# Editing a minibinder against a mosquito sulfur carrier protein

The target was the molybdopterin synthase sulfur carrier subunit of Anopheles gambiae.

Target sequence: MSNTDSVRVKLLFFAKSRELAGVSGTDDFLVPHAEIKCSELLDLICNRYNLSIIRNNVILAHNEQYCADLSETIRIRNGDELAVIPPISGG

Starting binder: MTERQREMAILIEYVLEDVASGKADENARDFIKRLFKKMNPEDRQIVLEHFPEYADELRELMREAQ

Folding the sequences together gives this model.
């Protein structure tokens, strides 16, 4: 078992995010800190999975809860699920 | 709507377009079903009224989530 503060999470990608990432998800994404700002978490995911082109338009959900305020810090645990959900087509 | 209901509606709207396109995999449908399992009947009715264009698909997903 690793580490003092890192956690392993599942990722889900939908629609455009799935197309850009090249996968529908992963079961073992390492997050360096269990308490992390939503914007930093989204940056980590987008930089790793080729989502930078849509970074400012995607939304993040943590265990089916929308992270509406990206400046907010959330606490994640091993086995949690993060969904990266691309912008709706109206844009 | 309450803040929680609004947040749930946003998640449903974003993923529902993937499902409605016909390109979604099972993960997208499962995600919406998990959201519905967290909803009481009042929340489900509010979501249906908020997305009338998708009402038939949403009712189907709600039935599948039981």
């Amino acid at each position: 078992m690793s580490n003092t503060d890192s956690v392993r999470v599942k990722l889900l990608f939908f629609a455009k995010s799935r197309e850009l990432a090249g996968v529908s998800g992963t079961d073992d994404f390492l997050v360096p800190h269990a308490e992390i700002k939503c914007s930093e978490l989204l940056d980590l995911i987008c930089n790793r999975y080729n989502l930078s082109i849509i970074r400012n338009n995607v939304i993040l959900a943590h265990n089916e809860q929308y992270c509406a305020d990206l400046s907010e810090t959330i606490r994640i645990r091993n086995g949690d699920e993060l969904a990266v959900i691309p912008p709706i087509s109206g844009g | 709507m309450t803040e929680r209901q609004r947040e749930m509606a946003i998640l449903i709207e974003y993923v529902l377009e993937d499902v409605a396109s016909g390109k979604a995999d099972e993960n997208a449908r499962d995600f919406i079903k998990r959201l519905f399992k967290k909803m009481n009947p009042e929340d489900r009715q509010i979501v249906l009224e908020h997305f009338p264009e998708y009402a038939d698909e949403l009712r189907e997903l709600m039935r599948e989530a039981q």

All structures and outcomes here were computed, not measured.

## Step 1: leucine 11 to aspartate, aspartate 18 to phenylalanine

With these edits, predicted binding came out weaker than for the starting design, which remained the reference. Binder Leu11 had rested against target Ala61, Glu64, Gln65 and Tyr66, while Asp18 had hydrogen-bonded to the target's Ala15 backbone and paired with its Arg18. The variant could not be placed reliably. Burying a charge near Glu64 and removing a salt bridge were both plausible costs.

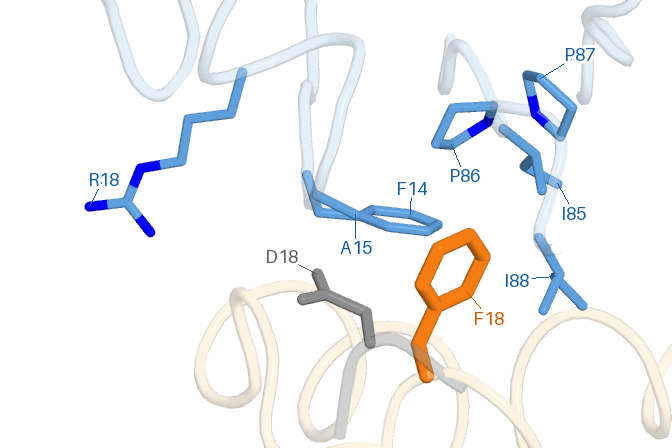
Aspartate 18 (gray) to phenylalanine (orange), with target residues including Ala15 and Arg18 in blue. Each close-up shows one of several predicted models, with close polar atoms joined by dashes; only those that persist from model to model count as bonds in the text.

## Step 2: leucine 11 to methionine, asparagine 27 to isoleucine

With these introduced, computed affinity held steady, and neither was kept. Binder Met11 reached target Ile85 but left Ala61 and Gln65, while Ile27 retained target Leu12 and added Ser24. The loss of binder Asp18's hydrogen bond may have offset any gain.

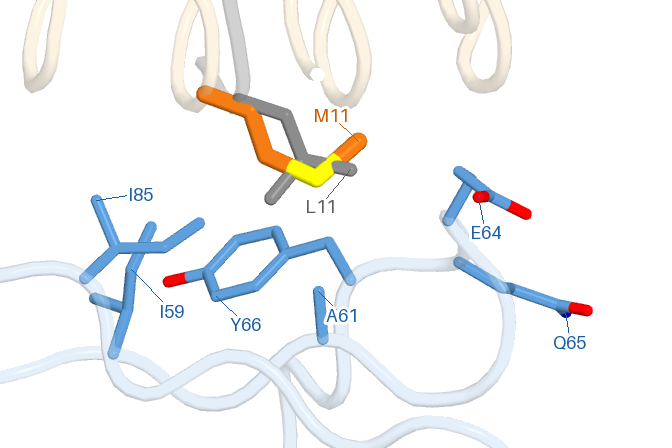
Leucine 11 to methionine, with target Ala61, Glu64, Tyr66 and Ile85.

## Step 3: leucine 11 to methionine, lysine 23 to glutamate

This variant had higher predicted affinity and became the reference. Flexible Met11 again reached target Ile85. Binder Lys23's backbone had hydrogen-bonded to target Arg18, whereas Glu23 had no lasting partner, and binder Asp18 lost its polar links. Reversing the charge near Arg18 might have helped, but neither edit was tested alone.

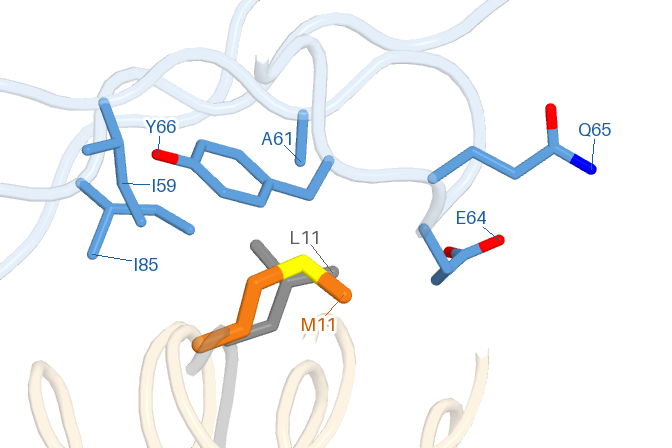
Leucine 11 to methionine, with target Glu64, Gln65, Tyr66 and Ile85.

## Step 4: asparagine 27 to isoleucine

This edit seemed to leave modelled affinity where it was, and was dropped. Isoleucine retained contact with target Phe14 but gave up Leu12 and the hydrogen bonds to the Phe13 and Ser24 backbones. Gains elsewhere, including binder Val15 against target Ile85, perhaps compensated.

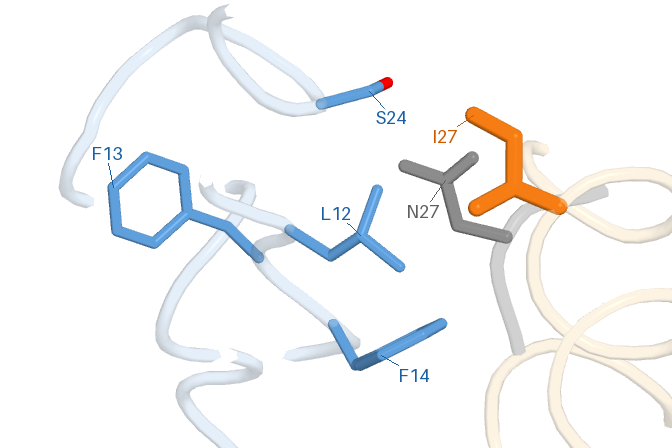
Asparagine 27 to isoleucine, with target Leu12, Phe13, Phe14 and Ser24.

## Step 5: methionine 8 to tyrosine, alanine 20 to valine, glutamate 53 to glutamine

In the modelled complex, this variant bound slightly more favorably and became the reference. None of these positions had held the target before, and now only Tyr8 grazed it, at Glu64. The benefit may have been indirect, since binder Asp18 recovered its links to target Ala15 and Arg18.

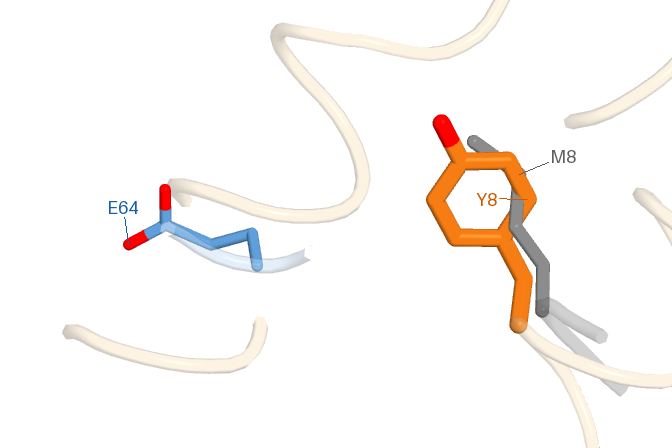
Methionine 8 to tyrosine, with target Glu64.

## Step 6: arginine 6 to glutamate, glutamate 7 to glycine, alanine 24 to glycine

These edits made the binder less sticky in the prediction and were discarded. Position 7 lost target Tyr66, position 24 loosened against target Arg18, and position 6 had no stable contact either way. Binder Val15 and Phe31 also lost target Ile85, suggesting poorer hydrophobic packing, though no single edit could be blamed.

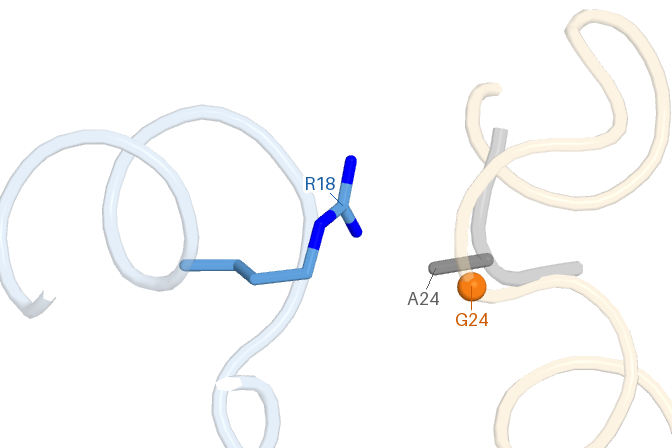
Alanine 24 to glycine, with target Arg18.

## Step 7: glutamate 13 to isoleucine, arginine 34 to tyrosine

With this pair, predicted binding came out far weaker, and the reference stood. Binder Glu13 had leaned on target Ile88, and Arg34 had formed salt bridges with target Glu64 and Glu81. Neutral tyrosine cannot replace those bridges, a possible cause, but the variant's placement was too uncertain to read new contacts.

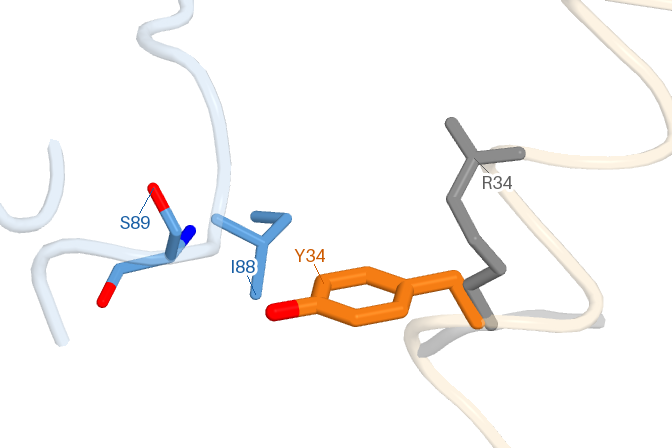
Arginine 34 to tyrosine, with the old binder overlaid on the new pose and target Ile88 and Ser89 drawn.

## Step 8: glutamate 23 to methionine, asparagine 27 to tryptophan

Once these were introduced, computed affinity fell sharply, and both were dropped. In the current reference, Glu23 formed a salt bridge with target Arg18; Met23 merely brushed target Glu19. Bulky Trp27 pressed against target Phe14, Arg18 and Ser24, where asparagine had made only light contacts. Binder Asp18 also lost its bridge, so added packing apparently could not repay the lost charge pairing.

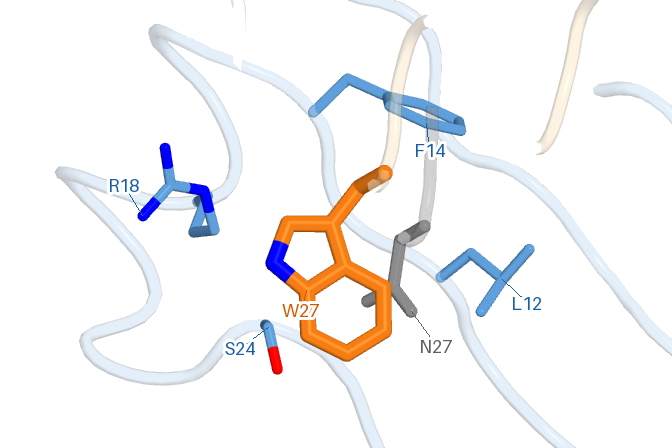
Asparagine 27 to tryptophan, with target Leu12, Phe14, Arg18 and Ser24.

## Step 9: leucine 35 to asparagine

The variant's predicted affinity was lower than the reference's, so leucine stayed. Both side chains touched target Glu64, leaving the result unexplained locally. Asparagine, more polar and less suited to helices, may have unsettled the binder, whose Met11 slipped off target Ile85.

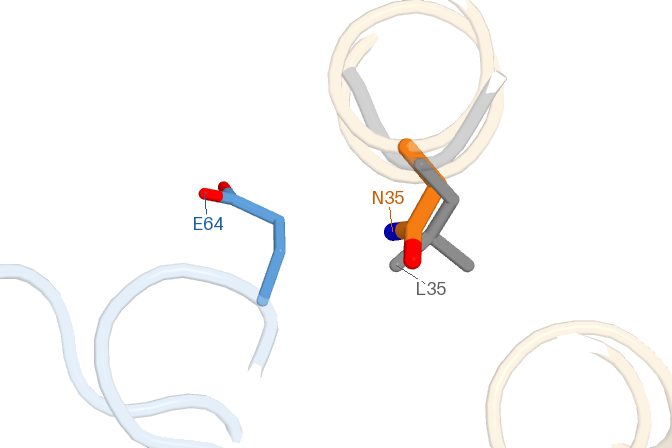
Leucine 35 to asparagine, with target Glu64.

## Step 10: glutamate 7 to glycine, phenylalanine 31 to tyrosine, alanine 55 to glutamate

These edits appeared to leave modelled affinity lower, and none was kept. Binder Phe31 had nestled among target Phe14, Glu64, Ala83 and Ile85; tyrosine exchanged Ile85 for Leu12. Its hydroxyl may have suited this largely nonpolar patch poorly, although Gly7 also loosened against target Tyr66. Position 55 remained without a partner.

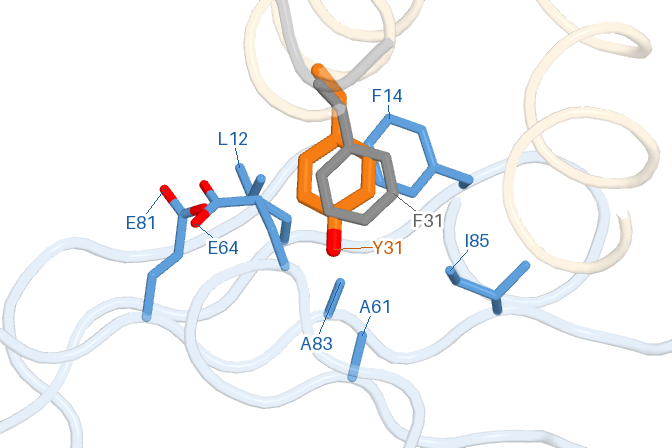
Phenylalanine 31 to tyrosine, with target Leu12, Phe14, Ala83 and Ile85.

## Step 11: glutamate 17 to arginine

In the computed complex, this variant bound about as favorably as the reference and was set aside. Glutamate had only skimmed target Ala15, and arginine found no consistent partner, so there was probably little to lose.

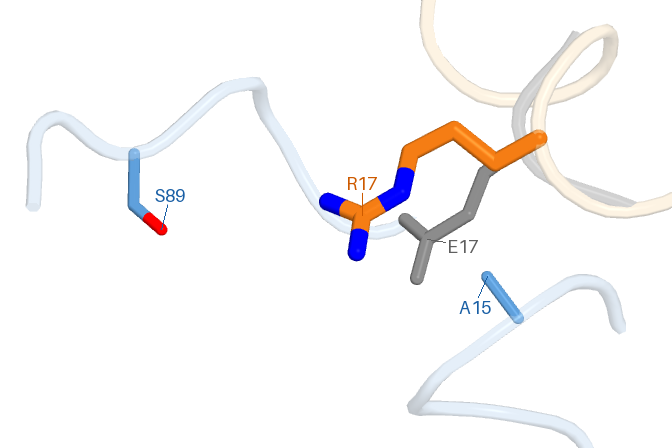
Glutamate 17 to arginine, with target Ala15 and Ser89.

## Step 12: alanine 24 to glycine

This edit was predicted to make the binder stickier and entered the reference. Contact with target Arg18 became lighter, which did not explain the gain; glycine may have relaxed the binder's loop. The decline in step 6 therefore probably arose from the other edits or their combination.

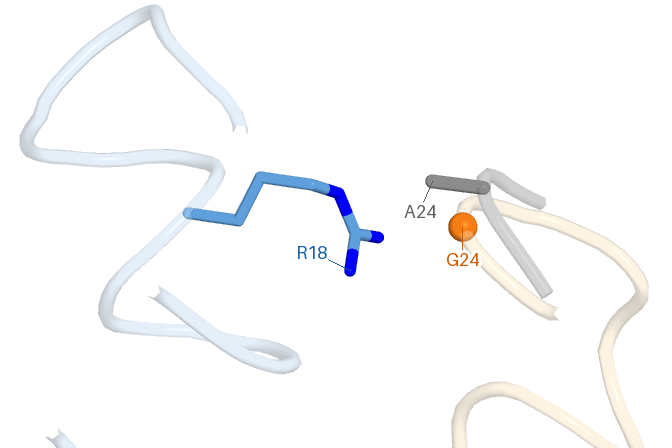
Alanine 24 to glycine, with target Arg18.

## Step 13: glutamate 7 to glycine, glutamate 17 to glutamine

With these edits, predicted binding came out stronger, and both were kept. Where Glu17 had made glancing contacts, Gln17 settled against target Ala15 and Ile88 and hydrogen-bonded to the Pro86 and Pro87 backbones. Unlike charged glutamate, glutamine can donate hydrogen bonds to backbone carbonyls, a plausible benefit. However, Gly7 simultaneously eased off target Tyr66, so credit could not be assigned.

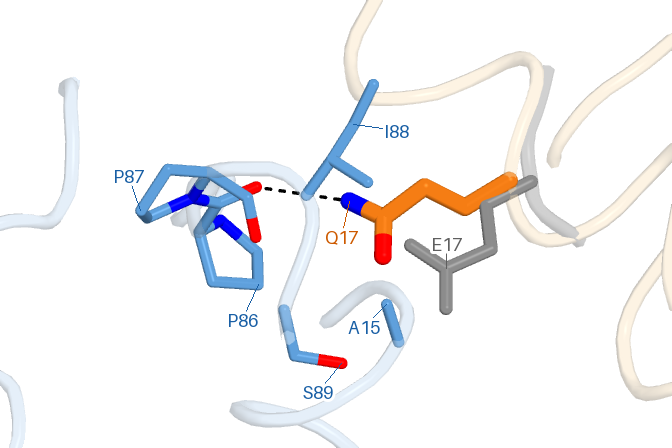
Glutamate 17 to glutamine, with target Ala15, Pro86, Pro87 and Ile88.

## Step 14: glutamate 13 to arginine, leucine 16 to methionine

With these introduced, expected affinity held steady, and the reference stood. Position 13 loosened against target Ile88 while binder Tyr14 regained it, perhaps an even trade. Neither residue at position 16 engaged the target.

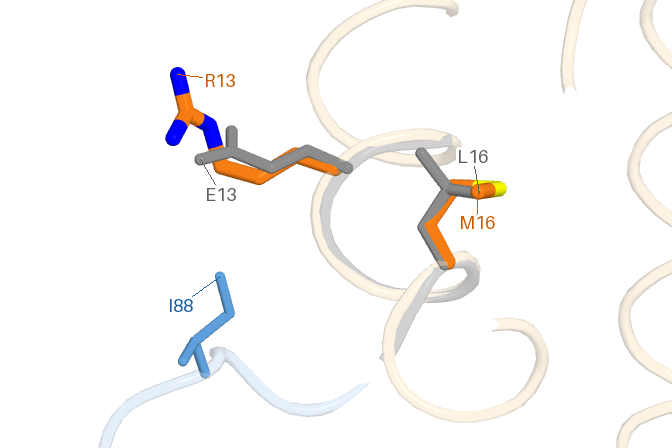
Glutamate 13 to arginine and leucine 16 to methionine, with target Ile88.

## The resulting design

The best design came from step 13 and was predicted to bind far better than the start. It carried Gly7, Tyr8, Met11, Gln17, Val20, Glu23, Gly24 and Gln53.

Final sequence: MTERQRGYAIMIEYVLQDVVSGEGDENARDFIKRLFKKMNPEDRQIVLEHFPQYADELRELMREAQ

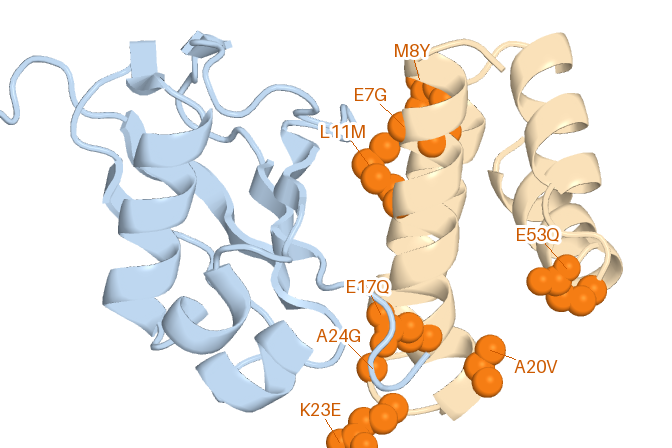
The final complex, with the target pale blue, the binder pale orange and changed side chains as orange spheres.

## What this target wants

The predictions favored a hydrophobic center, with binder Met11, Val15 and Phe31 around target Ile85, Ala28 against target Phe14, and Ile10 and Tyr14 against target Ile59. Around it they favored matched polar groups: acidic Asp18 for target Arg18, basic Arg34 for target Glu64 and Glu81, and Gln17's amide for the target backbone at Pro86 and Pro87. Glycine suited binder loop position 24.

They disfavored asparagine in place of binder Leu35. Less certainly, because these edits came in groups, they argued against aspartate at 11, tryptophan at 27, tyrosine at 31, and uncharged replacements for binder Asp18, Glu23 or Arg34.